Scientist: The target is a bacterial ubiquitin Mut7-C domain-containing protein: MVKVKLHLHLARFGEMGNKEFTINYEENMTLESLLKKLRIPKEEVGMFVVNGRWQDKNYIILDKDSIEIFPVYLGG

The starting nanobody, numbered sequentially like the target, is: QVQLVETGGGLVQAGGSLRLSCAASGSVSSIEMIGWFRQAPGKEREFVATINSDTGRLYYADSVKGRFTISRDNGKNMVYLQMHSLKPEDTAIYYCAALLKPLSETSERTQYWGQGTQVTVSS

Predicted starting complex, target first:
Amino acid sequence: MVKVKLHLHLARFGEMGNKEFTINYEENMTLESLLKKLRIPKEEVGMFVVNGRWQDKNYIILDKDSIEIFPVYLGG
Amino acid sequence: QVQLVETGGGLVQAGGSLRLSCAASGSVSSIEMIGWFRQAPGKEREFVATINSDTGRLYYADSVKGRFTISRDNGKNMVYLQMHSLKPEDTAIYYCAALLKPLSETSERTQYWGQGTQVTVSS
């Protein structure tokens, strides 16, 4: 299982509308492919944090990873 | 090479304020993101706040938004975390961290970490 947390307005793309959820581990799934699976437009994503460190879109997700996805900052 | 040194940690009562500083040196023009992570005893390290060095864009964890403010000086060599309305849950080691610009489109970006500064919030 892989934990996912979508920050701020990205929460609208969560499973069942939840900002925190889990997904099944899949071999060779990247952060970019996760965005496609969740139907999150890549231009809305500002950064990824995995297990307490920055990661880029090409990072290959491991089982039991904890993933946080942050939007591009939108002024207010 | 980038070196990061944190200062400003300490003991503070709940509801109080504290300002953390991070001095960056070395190849500082290579930094894309600089900011703060924290790790409480028995918990995973978590993101706190960061500044994109090129755009100035700010990012905050939900748990600190509205209470913490990240900023930097004009030279981009000092980064600050101003903490207000501190709670016992904010007790952690706070790390300054820097993410470098990629060397190529496919290379993993290098990250540097400070040694950490302890923040303890008493009730």
């Amino acid at each position: 299982m892989v934990k996912v947390k979508l920050h701020l307005h990205l929460a609208r793309f969560g499973e069942m509308g939840n900002k925190e959820f889990t997904i099944n581990y899949e071999e060779n799934m990247t952060l970019e492919s996760l965005l496609k699976k969740l139907r999150i437009p890549k231009e809305e994503v500002g950064m990824f944090v995995v297990n307490g460190r920055w990661q880029d879109k090409n990072y290959i997700i491991l089982d039991k990873d904890s993933i946080e996805i942050f939007p591009v900052y939108l002024g207010g | 090479q980038v070196q990061l040194v944190e200062t400003g940690g300490g003991l503070v009562q709940a509801g109080g304020s504290l300002r953390l500083s991070c001095a960056a040196s070395g190849s500082v023009s290579s930094i894309e993101m600089i900011g703060w992570f924290r790790q409480a005893p028995g918990k995973e390290r978590e993101f706190v706040a960061t500044i994109n060095s090129d755009t100035g864009r700010l990012y905050y964890a939900d748990s600190v938004k509205g209470r913490f403010t990240i900023s930097r000086d004009n030279g981009k060599n000092m980064v600050y975390l101003q903490m207000h309305s501190l709670k016992p849950e904010d007790t952690a080691i706070y790390y300054c961290a820097a993410l470098l610009k990629p060397l190529s489109e496919t290379s993993e970006r290098t990250q540097y970490w400070g040694q950490g500064t302890q923040v303890t919030v008493s009730s």

All structures and binding changes here are computed predictions, not observations.

What does Thr50Phe do to the binder's affinity?

Colleague: It lowers predicted affinity. This CDR2 threonine rests against target Met47 and Trp54. Phenylalanine trades Trp54 for target Phe70, while binder Phe47 loses target Met47 and Val49, suggesting the new ring crowds its neighbour. The starting design remains the incumbent.

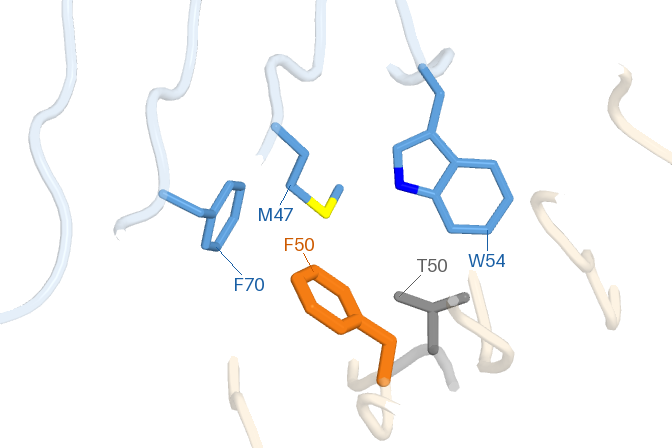
Thr50Phe, with the old side chain gray, the new orange, and target Met47, Trp54 and Phe70 blue. Dashes in these pictures mark polar contacts in a single prediction; the discussion ignores those that don't recur across predictions.

Scientist: Does the Leu99Phe variant enhance binding?

Colleague: No, predicted binding falls sharply. In CDR3, leucine lies against target Trp54. With phenylalanine, no reliable complex emerges, so contacts cannot explain the loss.

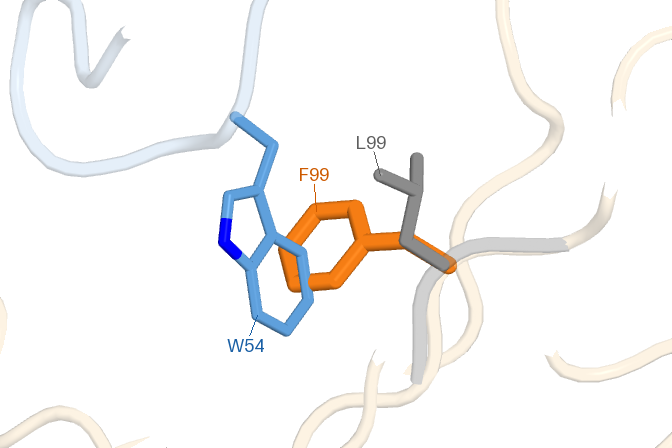
Leu99Phe laid onto the incumbent's pose, beside target Trp54.

Scientist: After Leu103Glu, does the nanobody bind more or less avidly?

Colleague: Apparently neither, in the model. Neither side chain at this CDR3 position makes lasting target contact, which may be why the charge is tolerated. We keep leucine.

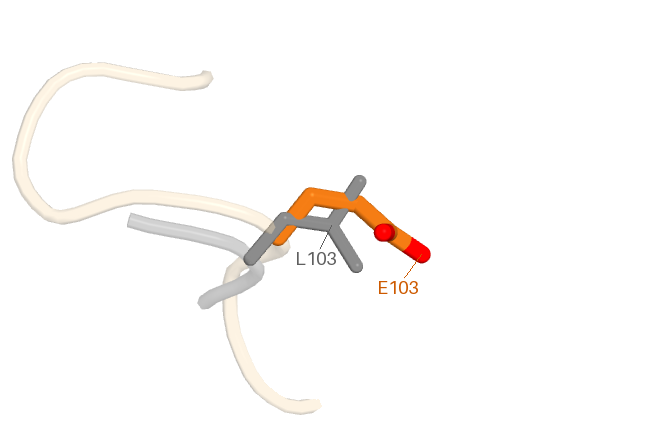
Leu103Glu, with no target residue close enough to draw.

Scientist: What does Leu58Ile do to affinity?

Colleague: Nothing meaningful is predicted. Both isomers only graze target Tyr73 from CDR2, so the incumbent stays.

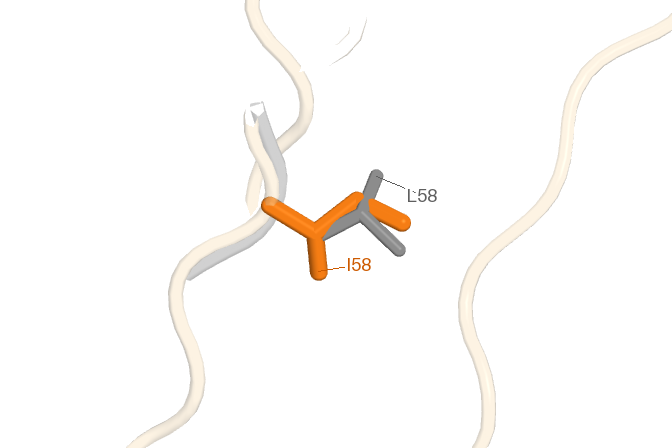
Leu58Ile, with no target residue within drawing range.

Scientist: Does Met33Phe/Arg57Ile/Leu100Gly enhance binding?

Colleague: No, modelled binding is about the same. Phe33 in CDR1 preserves methionine's contacts with target Met47 and Trp54, and Ile57 in CDR2 preserves arginine's with target Tyr73. CDR3 position 100 has no stable contact either way. Binder Tyr59 gains a hydrogen bond to target Pro71's backbone, without net benefit. None of these swaps is kept.

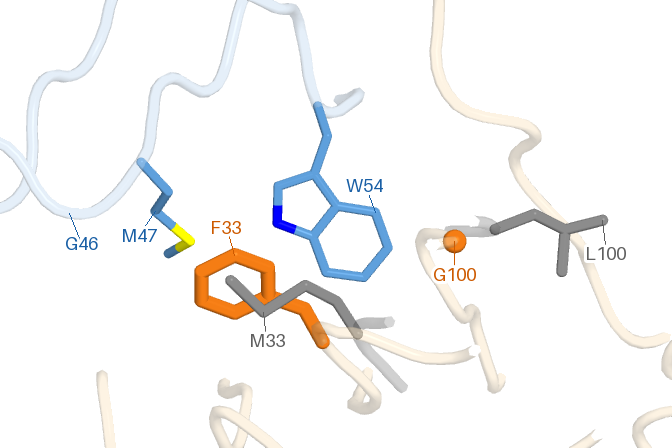
Met33Phe and Leu100Gly, with target Gly46, Met47 and Trp54.

Scientist: After Tyr59Asp, is binding more or less avid?

Colleague: Much less avid, the model suggests. The CDR2 tyrosine leans on target Met47, whereas aspartate, short and charged, finds no lasting partner on this hydrophobic patch. Binder Phe37 loses target Arg53, and binder Phe47 loses target Val49. A new hydrogen bond from binder Arg57 to target Pro71's backbone does not compensate.

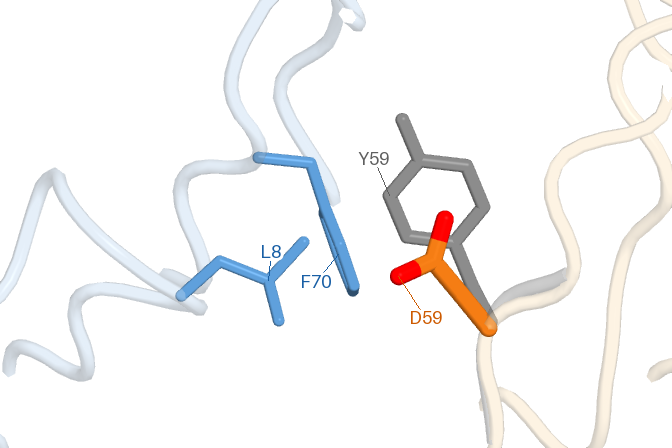
Tyr59Asp, with the old binder laid onto the new pose, near target Leu8 and Phe70.

Scientist: What does Ala97Met do to affinity?

Colleague: It greatly lowers computed affinity. This CDR3 alanine sits against target Trp54, perhaps leaving no room for a longer side chain, though the variant cannot be placed confidently enough to tell.

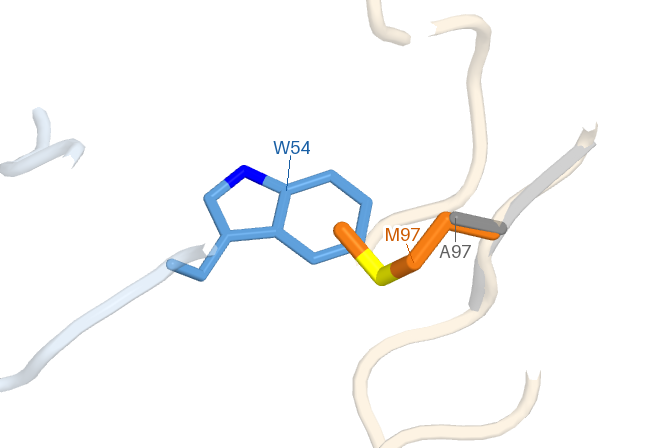
Ala97Met overlaid on the incumbent's pose, beside target Trp54.

Scientist: Does Leu99Thr enhance binding?

Colleague: No, it reduces predicted binding. Threonine still touches target Trp54, but binder Phe37 and Trp113 both lose target Arg53. A smaller, more polar residue may support this patch less well.

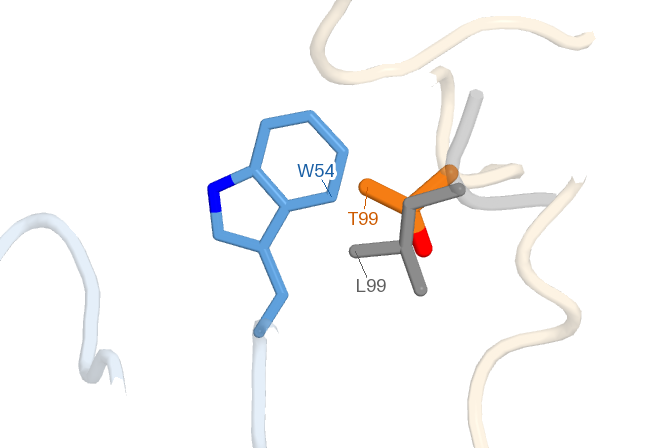
Leu99Thr beside target Trp54.

Scientist: With Leu99Tyr, does the nanobody bind more or less avidly?

Colleague: Neither; modelled binding looks unchanged. Tyrosine retains target Trp54 and hydrogen-bonds to target Asp56. Binder Arg109 also reaches that aspartate, and binder Glu105 gains a backbone hydrogen bond to target Asn58. Ring size alone therefore cannot explain phenylalanine's result; perhaps the hydroxyl's bond offsets a cost of fitting the ring. Leucine stays.

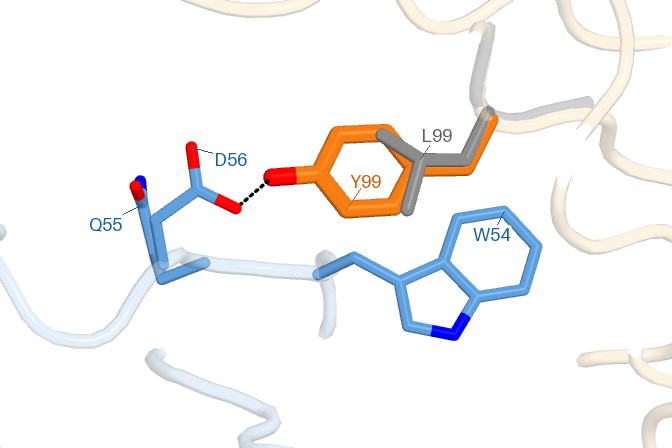
Leu99Tyr with target Trp54, Gln55 and Asp56.

Scientist: What does Tyr59Phe do to affinity?

Colleague: Predicted affinity holds steady. The ring keeps target Met47 and adds Gly46. Binder Leu58 settles against target Tyr73, while binder Glu44 and the Asp62 backbone hydrogen-bond to target Ser66 and His7, respectively. The ring seems to matter more than its hydroxyl, but the incumbent stands.

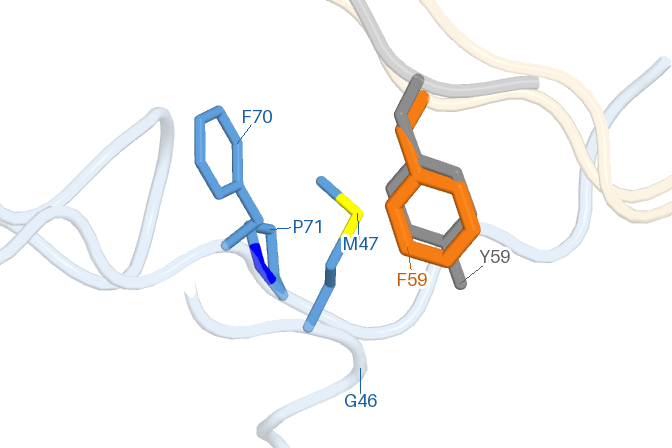
Tyr59Phe with target Gly46, Met47, Phe70 and Pro71.

Scientist: Does Tyr59Val/Leu99Tyr/Gln111Met enhance binding?

Colleague: No, expected binding drops steeply, with no dependable pose. The variant removes the ring against target Met47, plus the CDR3 glutamine that touches target Trp54 and hydrogen-bonds to its backbone. Leu99Tyr is neutral alone, so suspicion falls on the other swaps, whose effects cannot be separated.

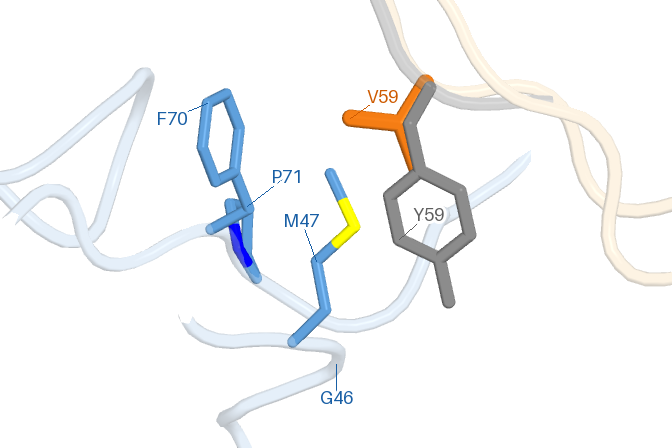
Tyr59Val laid onto the incumbent's pose, with target Gly46, Met47, Phe70 and Pro71.

Scientist: After Gln111Trp, is binding more or less avid?

Colleague: Far less, by prediction. Tryptophan lacks the amide that bonds to target Trp54's backbone and may be too bulky, but its placement is too uncertain to confirm either explanation.

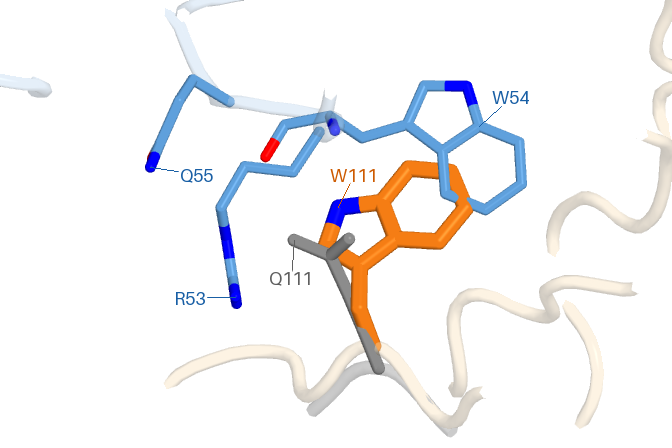
Gln111Trp overlaid on the incumbent's pose, with target Arg53, Trp54 and Gln55.

Scientist: What does Ile34Leu/Arg57Pro/Leu99Glu do to affinity?

Colleague: It lowers modelled affinity. CDR1 position 34, previously without stable contact, now brushes target Trp54. Proline gives up target Tyr73, and glutamate keeps target Trp54 but puts a charge beside its ring. Binder Asp62 also loses its salt bridge to target Lys19. No single swap can be blamed.

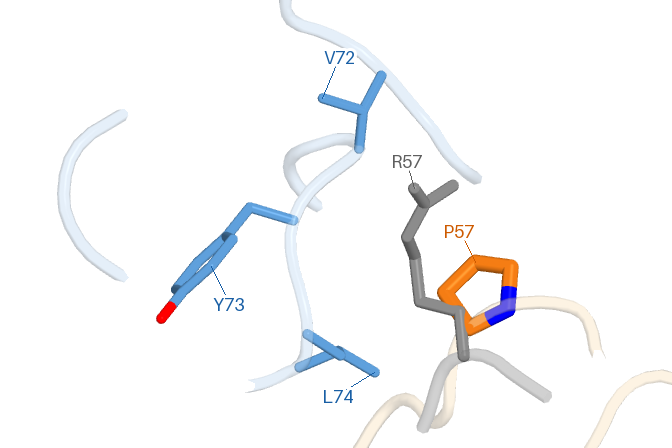
Arg57Pro with target Val72, Tyr73 and Leu74.

Scientist: Does Ile34Trp/Arg57Tyr/Ala97Tyr enhance binding?

Colleague: No, predicted binding is much weaker, and no trustworthy complex forms. Replacing alanine beside target Trp54 with something large echoes Ala97Met. However, enlarging binder position 34 or changing target Tyr73's partner could also contribute.

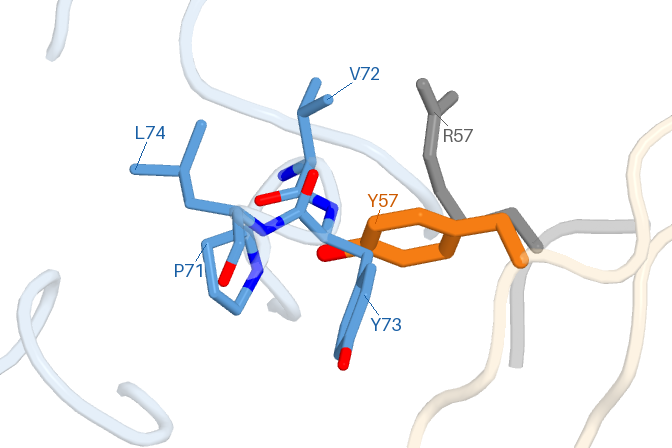
Arg57Tyr laid onto the incumbent's pose, with target Pro71, Val72, Tyr73 and Leu74.

Scientist: After Met33Trp, does the nanobody bind more or less avidly?

Colleague: Less avidly, the model suggests. Methionine spans target Met47 and Trp54, while tryptophan holds only Trp54. Binder Tyr59 gains packing and a hydrogen bond with target Pro71, and binder Arg109 meets target Asp56, but spanning both hydrophobic residues seems more valuable.

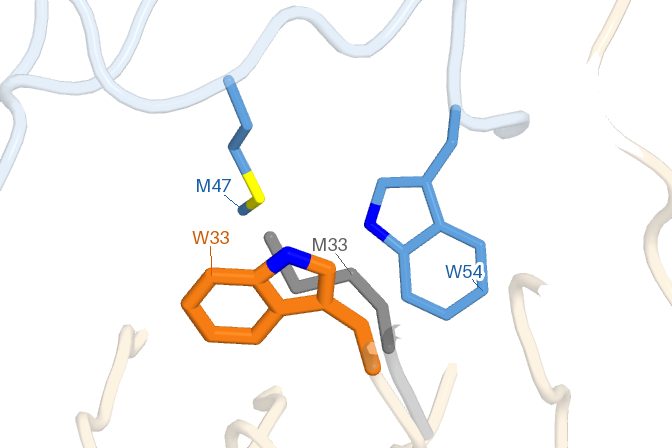
Met33Trp with target Met47 and Trp54.

Scientist: What does Arg57Val/Leu100Pro/Leu103Glu do to affinity?

Colleague: It raises predicted affinity, making this variant the incumbent. Where arginine rests on target Tyr73, valine only skims Val72, Tyr73 and Leu74. Binder positions 100 and 103 still lack stable contacts, and binder Trp113 loses target Arg53, so contacts do not explain the gain. Proline might stiffen CDR3, but only Leu103Glu has been isolated, and it is neutral alone.

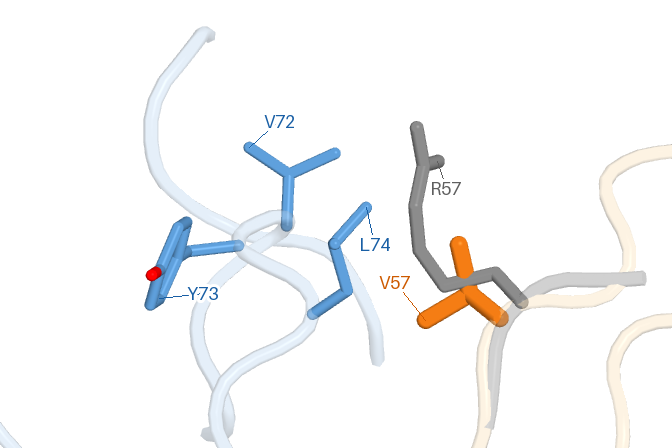
Arg57Val with target Val72, Tyr73 and Leu74.

Scientist: Does adding Gln111Asn to that incumbent enhance binding?

Colleague: Yes, predicted binding improves greatly, and the swap is kept. Asparagine preserves the packing and backbone hydrogen bond with target Trp54 and adds contact with target Arg53. Binder Arg109 gains packing and a backbone hydrogen bond with target Asp56. Binder Tyr59 leaves target Gly46 and bonds to target Pro71's backbone. The same amide on a shorter chain may let the surfaces sit closer.

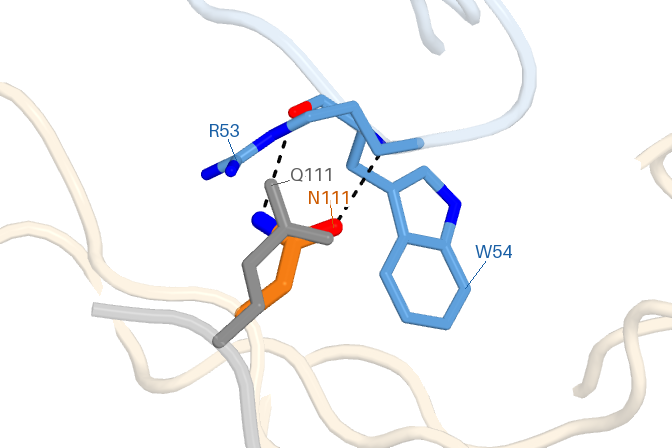
Gln111Asn with target Arg53 and Trp54.

Scientist: Which design is best overall?

Colleague: The one carrying Arg57Val/Leu100Pro/Leu103Glu/Gln111Asn, with a confidently modelled interface and far better predicted binding than the start: QVQLVETGGGLVQAGGSLRLSCAASGSVSSIEMIGWFRQAPGKEREFVATINSDTGVLYYADSVKGRFTISRDNGKNMVYLQMHSLKPEDTAIYYCAALPKPESETSERTNYWGQGTQVTVSS

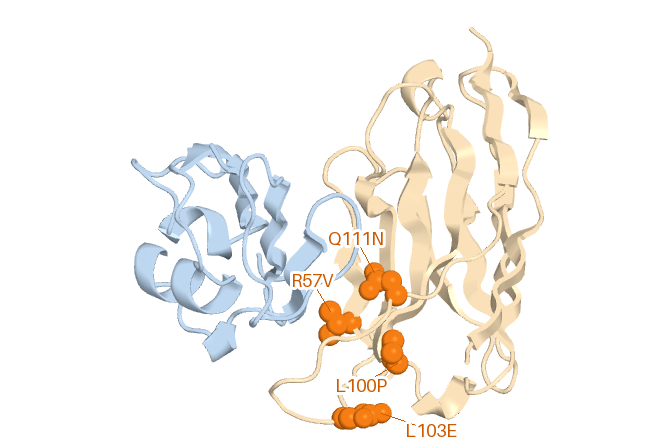
The final complex, with the target pale blue, the binder pale orange and the changed side chains as orange spheres.

Scientist: What does this target want from a binder?

Colleague: The predictions favor a close, largely hydrophobic fit around target Trp54 and Met47. Binder Met33 and Thr50 touch both, while small Ala97 and Leu99 flank the tryptophan, with tyrosine tolerated at 99. Binder position 59 favors an aromatic ring against target Met47. Framework Phe37 and Phe47 add packing, though neither is varied.

Around that core, they favor a short amide at binder position 111, bonded to target Trp54's backbone, and binder Val57, Pro100 and Glu103 as a set. The final model also has salt bridges of untested value: binder Asp62 with target Lys5 and Lys19, binder Glu105 with target Lys57, and binder Arg109 with target Asp56.

In the binder, the predictions argue against extra bulk at 50, 97 and 111, tryptophan at 33, aspartate at 59, and phenylalanine or threonine at 99.